Researcher: Which surface of the target does this nanobody cover? The target is the small subunit of assimilatory nitrite reductase (NAD(P)H) from Pseudomonadota.

Target sequence: MKDWTAVCSLDELPRLGARRVARARGMPVALFRTGDDRVFALLDRCPHKGGPLSQGIVYGDGVACPLHNQTISLADGHARAPDEGCTPTFACKLEDGRVWLDAEELAAKALDLQAPVAGPCAKAQA

Starting nanobody: QVQLQESGGGLVMTGGSLRLSCAVSGRILSISDMAWFRQAPGKEREFVSGMRWGLGTTYSADSVKDRFTISRDKTKNTVYLQMNSLKPEDTAVYYCAANEEIVLEIVTEPDEFDYWGQGTQVTVSS

Predicted structure:
């Protein structure tokens, strides 16, 4: 069950860019805005070496990691072939000019991911 | 690179009103939260009232929530503090503060703010 909380307005996000949302526990969430004004949320951590995805280059529906230029799909957090790995996603929506995240996920999801996560993404992690 | 300039302080009688202004310049698009703090002689700087810049959500310390109102004018890049029913214990230097990071919880501690104005004196006489 989703417990939506507004975290910012859309105009606070750069188009084709990102902004970090800090959490009391766990790594920040990277909040992305595409060129066509869709919003996505991923843990601010590249799956290979842990680089901050919020500093990556947003391209189409993906973001290129700033450390190793790996492209991560914004919708599902999966590295695109030939790279492997995934980054946790956070439920995210745009409504009434505001960007909403699930407060339950923010409190509990991906709190202890310190090491890079490499390898094929698990099919059932959604 | 964000500059904050307070104005509107002065001497006022008990029961009176003042409106403080905080003009924001520089890299305005990087601001997330803004707040007013105050510091009376011999006391630590304390939170008065704050707001989410983009969302417009406001919050105030219990001691002032019935008398003080924070607001903003996005076209003027200005935050206001309307102070009504002033008491001698409201005498202090009032500071405007801002931070860049989007946070999920209310930000009320001085060390959580990145930018500060120089302060404006408010003196409430009996």
């Amino acid at each position: 069950m989703k417990d939506w909380t507004a975290v910012c307005s859309l105009d606070e996000l750069p188009r084709l860019g990102a902004r970090r949302v800090a959490r009391a526990r766990g790594m920040p969430v990277a909040l992305f805005r595409t060129g066509d004004d869709r919003v996505f949320a991923l843990l601010d951590r590249c799956p290979h070496k842990g680089g901050p995805l919020s500093q990556g280059i947003v391209y189409g529906d993906g973001v290129a990691c700033p450390l190793h230029n790996q492209t991560i799909s914004l919708a599902d957090g999966h590295a695109r072939a030939p790279d492997e790995g995934c980054t946790p996603t956070f439920a995210c929506k745009l409504e009434d000019g505001r960007v909403w995240l699930d407060a339950e996920e923010l409190a509990a999801k991906a709190l202890d991911l310190q090491a890079p996560v490499a390898g094929p993404c698990a099919k059932a992690q959604a | 690179q964000v500059q904050l300039q307070e104005s509107g302080g002065g001497l006022v009688m008990t029961g009176g009103s003042l409106r403080l202004s905080c003009a924001v310049s520089g890299r305005i698009l990087s601001i997330s939260d803004m707040a007013w703090f105050r510091q009376a002689p011999g006391k630590e700087r304390e939170f008065v009232s704050g707001m989410r810049w983009g969302l417009g959500t406001t919050y105030s310390a219990d001691s002032v929530k019935d008398r003080f109102t924070i607001s903003r004018d996005k076209t003027k890049n200005t935050v206001y503090l309307q102070m009504n029913s002033l008491k001698p214990e409201d005498t202090a230097v009032y500071y405007c503060a801002a931070n860049e990071e989007i946070v999920l919880e209310i930000v009320t501690e001085p060390d959580e703010f990145d930018y500060w104005g120089q302060g404006t004196q408010v003196t409430v006489s009996s």

Modeller: It covers a patch built mainly from two strands near the target's N-terminus, with a short helix and loops alongside. All structures and binding effects here are computed, with nothing measured in an assay. Numbering is sequential along each chain and follows no antibody scheme.

In the binder's CDR3, Ile102 rests against target Cys8, Arg19 and Val21 and pairs its backbone with Ala22. Binder Glu101 also meets Ala22, while Leu104 lies against target Val21, Arg23 and Leu106. From CDR2, Leu55 covers target Ala6, Val7, Cys8 and Arg98. Binder Ser30, Ile31 and Glu100 make backbone hydrogen bonds to Arg19, and framework Lys74 forms a salt bridge with target Asp11.

Researcher: Taking the best design so far as the reference each time, what do the binder mutations Ile102Phe and Phe113Tyr do?

Modeller: The design is predicted to bind more tightly and becomes the reference. Phe102 keeps isoleucine's contacts, reaches target Val7, Glu12 and Leu13, and adds backbone pairing with Arg20. Binder Arg52 gains hydrogen bonds to the backbone of target Ala6 and Val7, though binder Leu104 leaves Val21 and Arg23. Tyr113 has no lasting contact, so the ring at 102 probably helps by filling more space, but neither mutation is isolated.

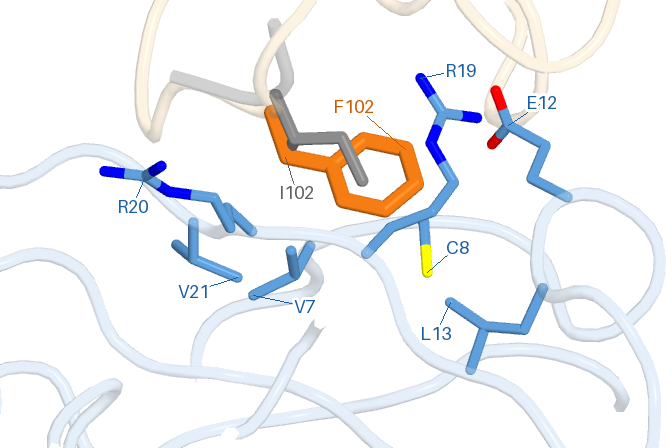
Ile102Phe, with the old side chain gray, the new one orange, and target residues including Val7, Leu13 and Val21 blue. Dashes in these pictures mark polar contacts in a single prediction; some don't hold up in repeat predictions, and the text doesn't count them.

Researcher: What about Arg52Lys in CDR2 with Phe102Ile?

Modeller: Predicted binding is essentially unchanged, and the reference stays. Lys52 drops the bonds to the target backbone, and Ile102 covers less surface. Binder Leu104 picks up target Val7 and Val21, which may compensate, but the contacts don't fully explain the tie.

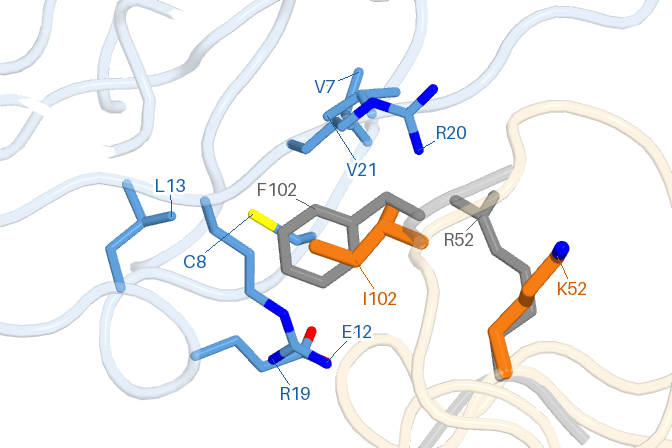
Phe102Ile and Arg52Lys, with target Val7, Cys8 and Val21.

Researcher: And Glu100Pro with Glu101Pro in CDR3?

Modeller: That scores far below the reference, with no reliable placement on the target. In the reference, Glu100 bonds through its backbone to target Arg19, and Glu101 forms a salt bridge with target Arg20. The prolines remove that charge pairing and may distort the loop leading into Phe102.

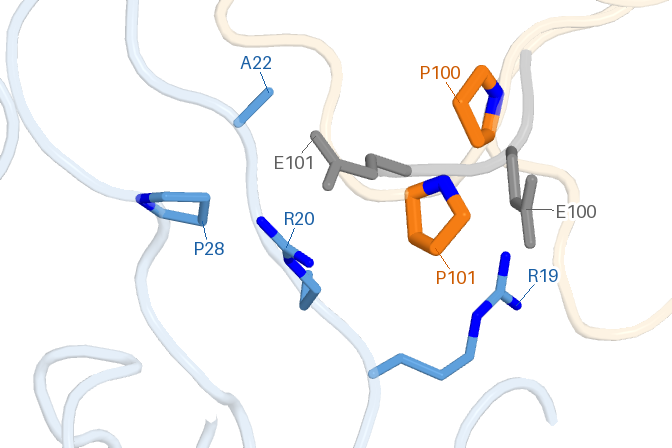
Glu100Pro and Glu101Pro overlaid on the reference pose, near target Arg19, Arg20 and Ala22.

Researcher: How does Phe102Ile fare alongside Glu109Gly?

Modeller: It is predicted to bind more weakly. CDR3 position 109 has no stable contact either way, whereas Ile102 gives up target Val7, Glu12 and Leu13 and the pairing with Arg20. Binder Gly54 also loses its backbone bond to Glu12. Poorer filling is a plausible cause, though glycine could also loosen the loop.

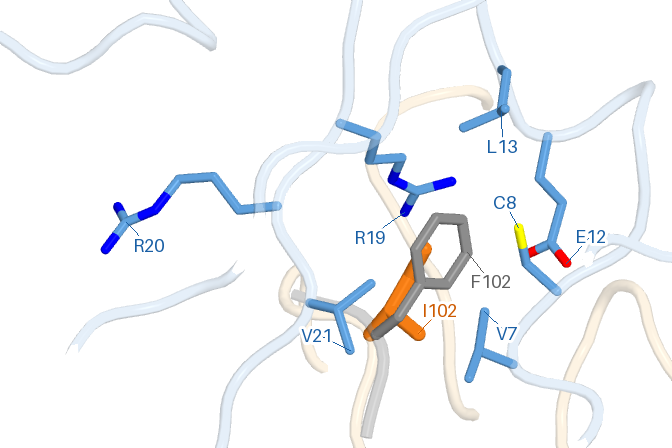
Phe102Ile among target Val7, Glu12, Leu13 and Arg20.

Researcher: What happens with Leu55Arg and Glu101Leu?

Modeller: Predicted binding is greatly reduced, and the pose is uncertain. Arginine would bring a positive charge beside target Arg98, where leucine provides nonpolar packing, and Leu101 cannot form the salt bridge to target Arg20. Either could be responsible.

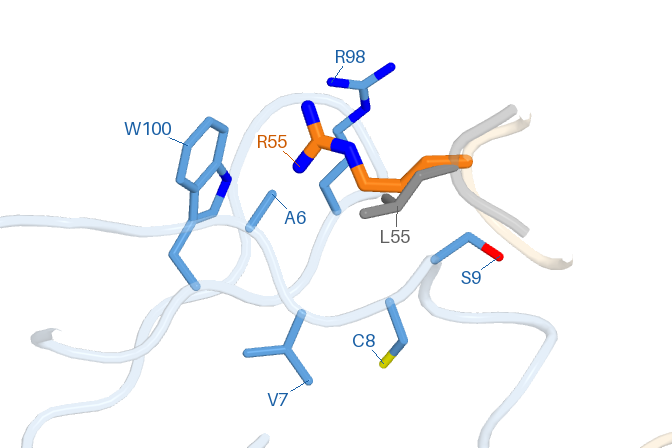
Leu55Arg superimposed on the reference pose, beside target Ala6, Val7, Cys8 and Arg98.

Researcher: How about Leu29Phe in CDR1 with Phe102Leu?

Modeller: The pair is computed to be unfavorable. Leu29 lies against target Glu12 and bonds through its backbone to Arg19, whereas Phe29 only grazes Asp11 and Arg19. Leu102 retains the backbone pairing but misses target Val7, Glu12 and Leu13, so both positions seem to fit less closely.

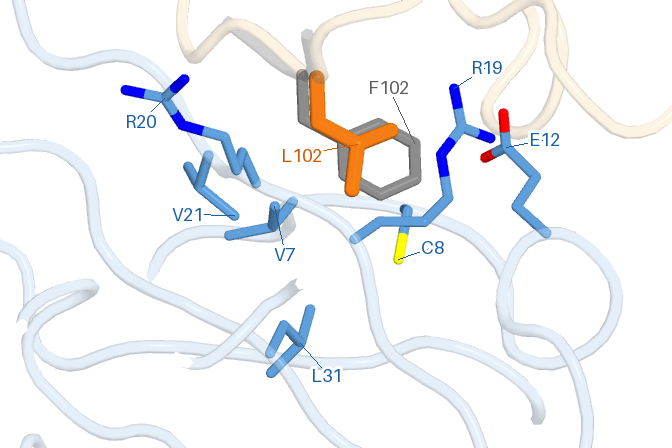
Phe102Leu with target Cys8, Arg19 and Val21.

Researcher: What follows from Glu101Lys and Leu104Phe?

Modeller: The design scores far below the reference, and the nanobody sits differently. Lys101 loses hold of target Arg20, perhaps through charge repulsion. Phe104 moves from target Leu106 to Cys8, Glu12, Arg19 and Val21, the patch that binder Phe102 occupies in the reference. Extra contacts at one residue need not mean a better interface.

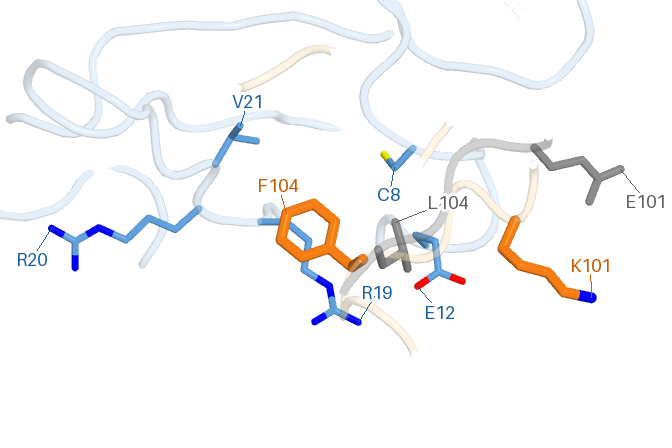
Leu104Phe and Glu101Lys, with the old binder laid onto the new pose near target Glu12, Arg19 and Arg20.

Researcher: And Gly54Asp with Leu55Phe, both in CDR2?

Modeller: Predicted binding falls sharply, leaving no dependable pose. Gly54 normally bonds through its backbone to target Glu12, so aspartate could crowd or repel that acidic residue. Phenylalanine may also fit poorly in leucine's place along the target strand.

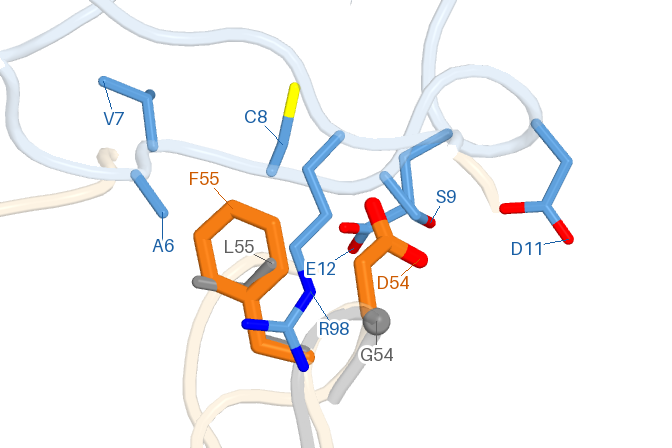
Leu55Phe and Gly54Asp placed on the reference pose, with target Cys8, Glu12 and Arg98.

Researcher: What do Phe102Asn and Leu104Tyr give?

Modeller: They are computed to be strongly unfavorable, and no clear binding arrangement emerges. A small polar asparagine seems ill suited to the surface around target Val7, Leu13 and Val21. Tyrosine also adds bulk where leucine meets target Leu106.

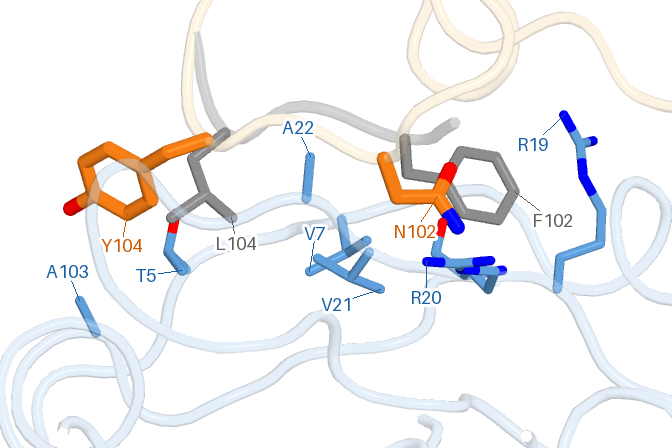
Phe102Asn and Leu104Tyr overlaid on the reference pose, near target Val7, Val21 and Ala22.

Researcher: What about Gly54Arg and Leu55Trp?

Modeller: This design is predicted to bind much more weakly, and its placement is unresolved. Both side chains grow where CDR2 approaches target Glu12 and the strand from Ala6 to Cys8. Designs with either charge at 54 fare badly, which suggests crowding, although each also enlarges residue 55.

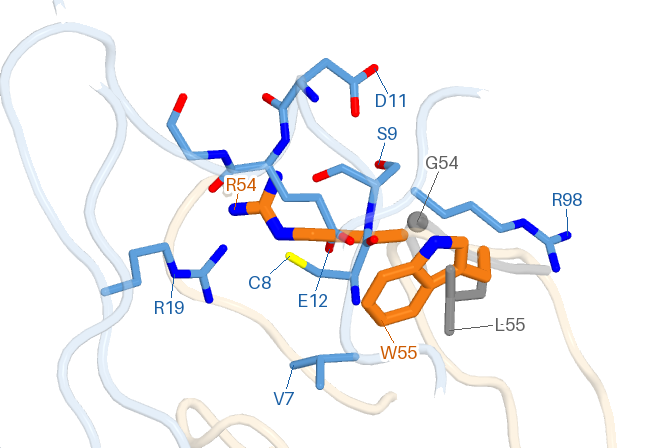
Leu55Trp and Gly54Arg set on the reference pose, beside target Cys8, Glu12 and Arg98.

Researcher: And Leu29Lys with Gly54Ala?

Modeller: It scores far below the reference, without a trustworthy pose. Both original residues contact target Glu12. Even a methyl group may be too much at 54, or the loop may need glycine's backbone freedom, but losing leucine's packing at 29 could also matter.

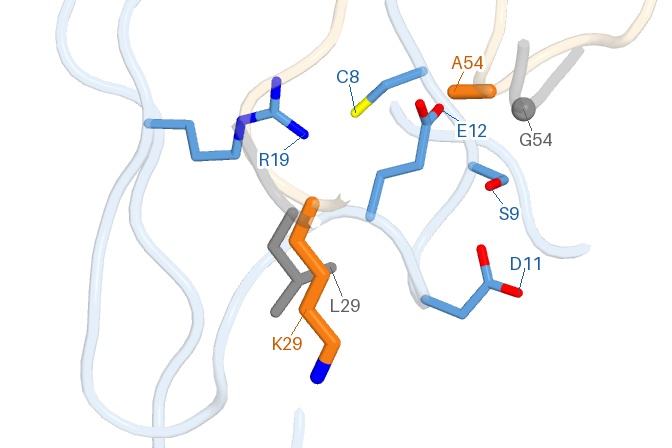
Leu29Lys and Gly54Ala superimposed on the reference pose, near target Asp11, Glu12 and Arg19.

Researcher: How do Asp33Thr in CDR1 and Glu112Asp in CDR3 compare?

Modeller: Predicted binding is improved, and both mutations enter the reference. Neither position touches the target consistently before or after, and binder Arg52 loses its bond to target Val7. The contacts don't explain the gain.

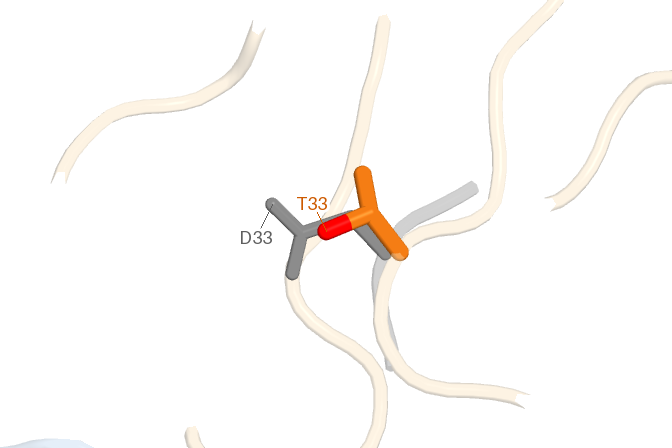
Asp33Thr, with no target residue close enough to draw.

Researcher: What is the effect of Ser32Ala in CDR1 with Leu104Phe?

Modeller: Predicted binding is greatly reduced. Ser32 only brushes target Glu12 and Arg19, and alanine just Arg19. Phe104 keeps target Leu106 and adds Thr5 and Ala103, but binder Phe102 loses Val7 and binder Ile31 loses its bond to Arg19. The added ring may unsettle the central packing, though these shifts are modest for such a drop.

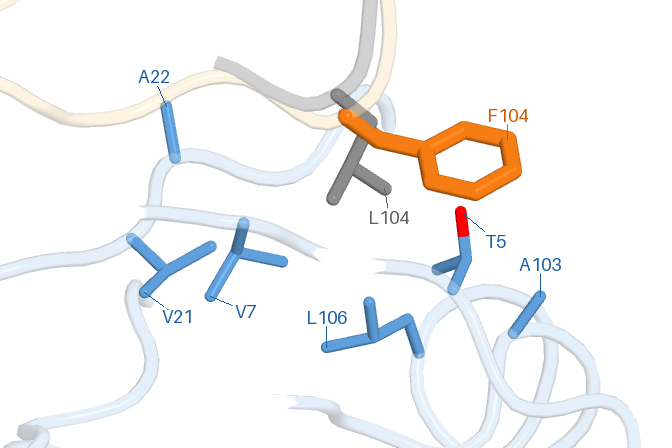
Leu104Phe beside target Thr5, Ala103 and Leu106.

Researcher: And Phe102Ile with Asp112Glu?

Modeller: That scores below the reference. Ile102 keeps backbone pairing with target Arg20 and Ala22 but again misses Val7, Glu12 and Leu13, and binder Gly54 loses its bond to Glu12. This points toward the ring's broader packing, although the reversal at 112, still without steady contact, could contribute.

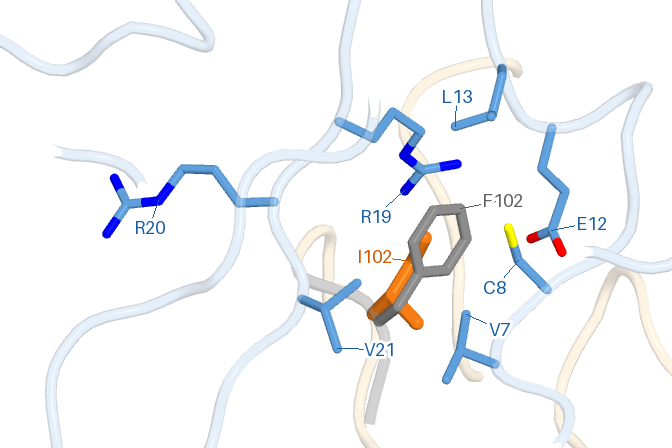
Phe102Ile with target Val7, Glu12, Leu13 and Val21.

Researcher: What comes of Ile31Asp and Phe102Gln?

Modeller: They are computed to be highly unfavorable, with no convincing pose. Glutamine puts a polar amide where the ring covers largely nonpolar atoms, echoing the asparagine design. Ile31 holds target Arg19 through its backbone, so aspartate's effect is harder to infer.

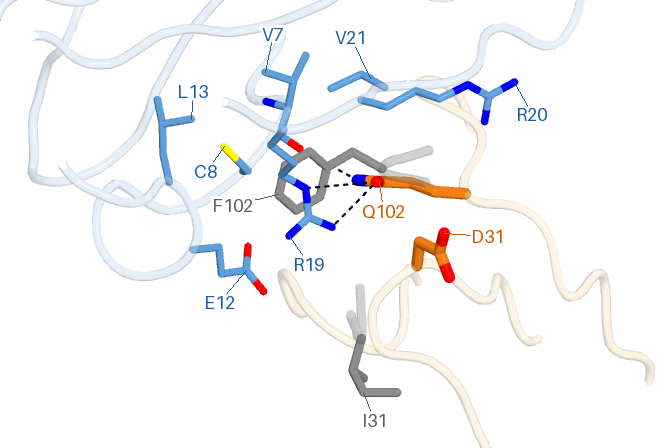
Phe102Gln and Ile31Asp, with target Glu12, Leu13, Arg19 and Val21.

Researcher: How about Ile31Pro with Glu100Trp?

Modeller: The design is predicted to bind more tightly and takes over as the reference. Pro31 gives up the backbone bond to target Arg19 and only skims that residue and Glu12, while Trp100 preserves its own backbone bond to Arg19. Binder Leu29 gains packing against Arg19, and binder Glu101 leaves Ala22. Proline might stiffen CDR1 helpfully, but the contacts cannot assign the credit.

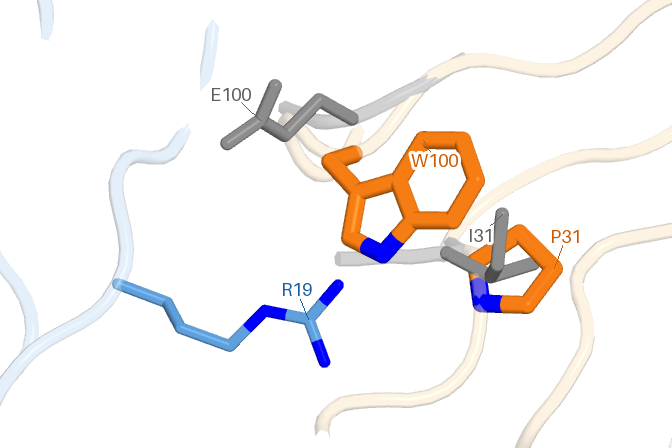
Ile31Pro and Glu100Trp around target Arg19.

Researcher: What do Pro31Thr and Leu104Gly do?

Modeller: Predicted binding drops steeply, and the nanobody cannot be placed with confidence. Glycine removes the side chain that meets target Leu106, while threonine replaces a proline with only light contacts. Both could make their loops more mobile.

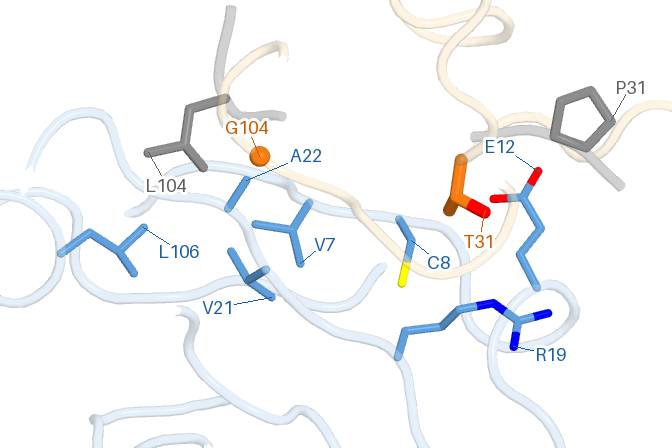
Leu104Gly and Pro31Thr, with target Arg19, Val21 and Leu106.

Researcher: And Leu29Gln with Val103Leu?

Modeller: It scores about level with the reference, so neither mutation is kept. Gln29 still lies against target Arg19 but loses Pro14, and CDR3 residue 103 only grazes target Ala22 either way. Binder Arg52 regains its bond to Val7 and binder Lys74 its salt bridge to Asp11, possibly offsetting the loss.

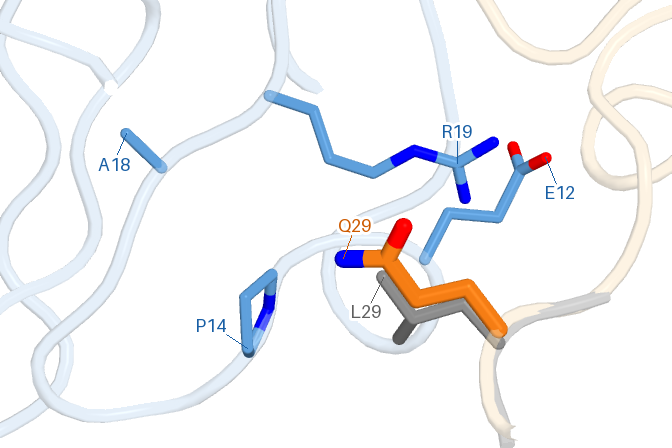
Leu29Gln near target Pro14 and Arg19.

Researcher: Which design is best overall?

Modeller: The one carrying Ile31Pro, Asp33Thr, Glu100Trp, Ile102Phe, Glu112Asp and Phe113Tyr. It scores far above the start, and its interface is predicted with confidence.

Its sequence is: QVQLQESGGGLVMTGGSLRLSCAVSGRILSPSTMAWFRQAPGKEREFVSGMRWGLGTTYSADSVKDRFTISRDKTKNTVYLQMNSLKPEDTAVYYCAANWEFVLEIVTEPDDYDYWGQGTQVTVSS

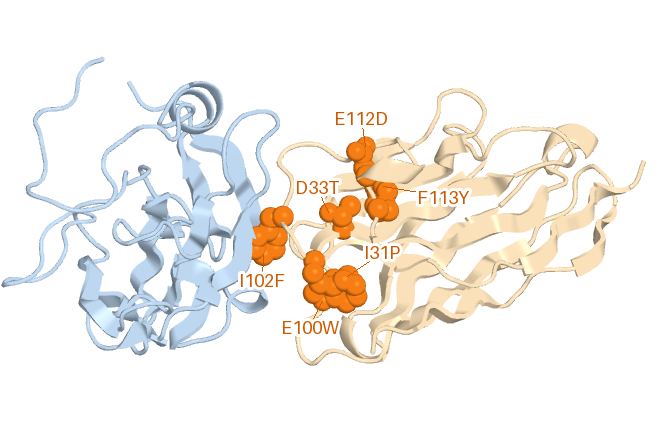
The whole final complex, with the target pale blue, the binder pale orange, and side chains that differ from the start as orange spheres.

Researcher: So what does this target want from a binder?

Modeller: The predictions favor phenylalanine at binder position 102, spanning target Val7, Cys8, Glu12, Leu13, Arg19 and Val21 while its backbone pairs with Arg20 and Ala22. Designs with aliphatic residues there at best draw level, and those with polar amides score far lower. Nearby, they favor Glu101 opposite target Arg20 and a medium-sized hydrophobic Leu104 against target Leu106.

In CDR2, the preferred arrangement has Gly54 beside target Glu12 and Leu55 along the target strand, with binder Arg52 bonding to Ala6. Target Arg19 is held by backbone bonds from binder Ser30 and Trp100 and by packing from Leu29, where glutamine also appears tolerable.

Because mutations come in pairs, each individual preference is an inference. With that caution, the predictions argue against enlarging 54 or 55, removing the negative charge at 101, placing prolines at 100 and 101, making 102 polar, or putting an aromatic residue or glycine at 104.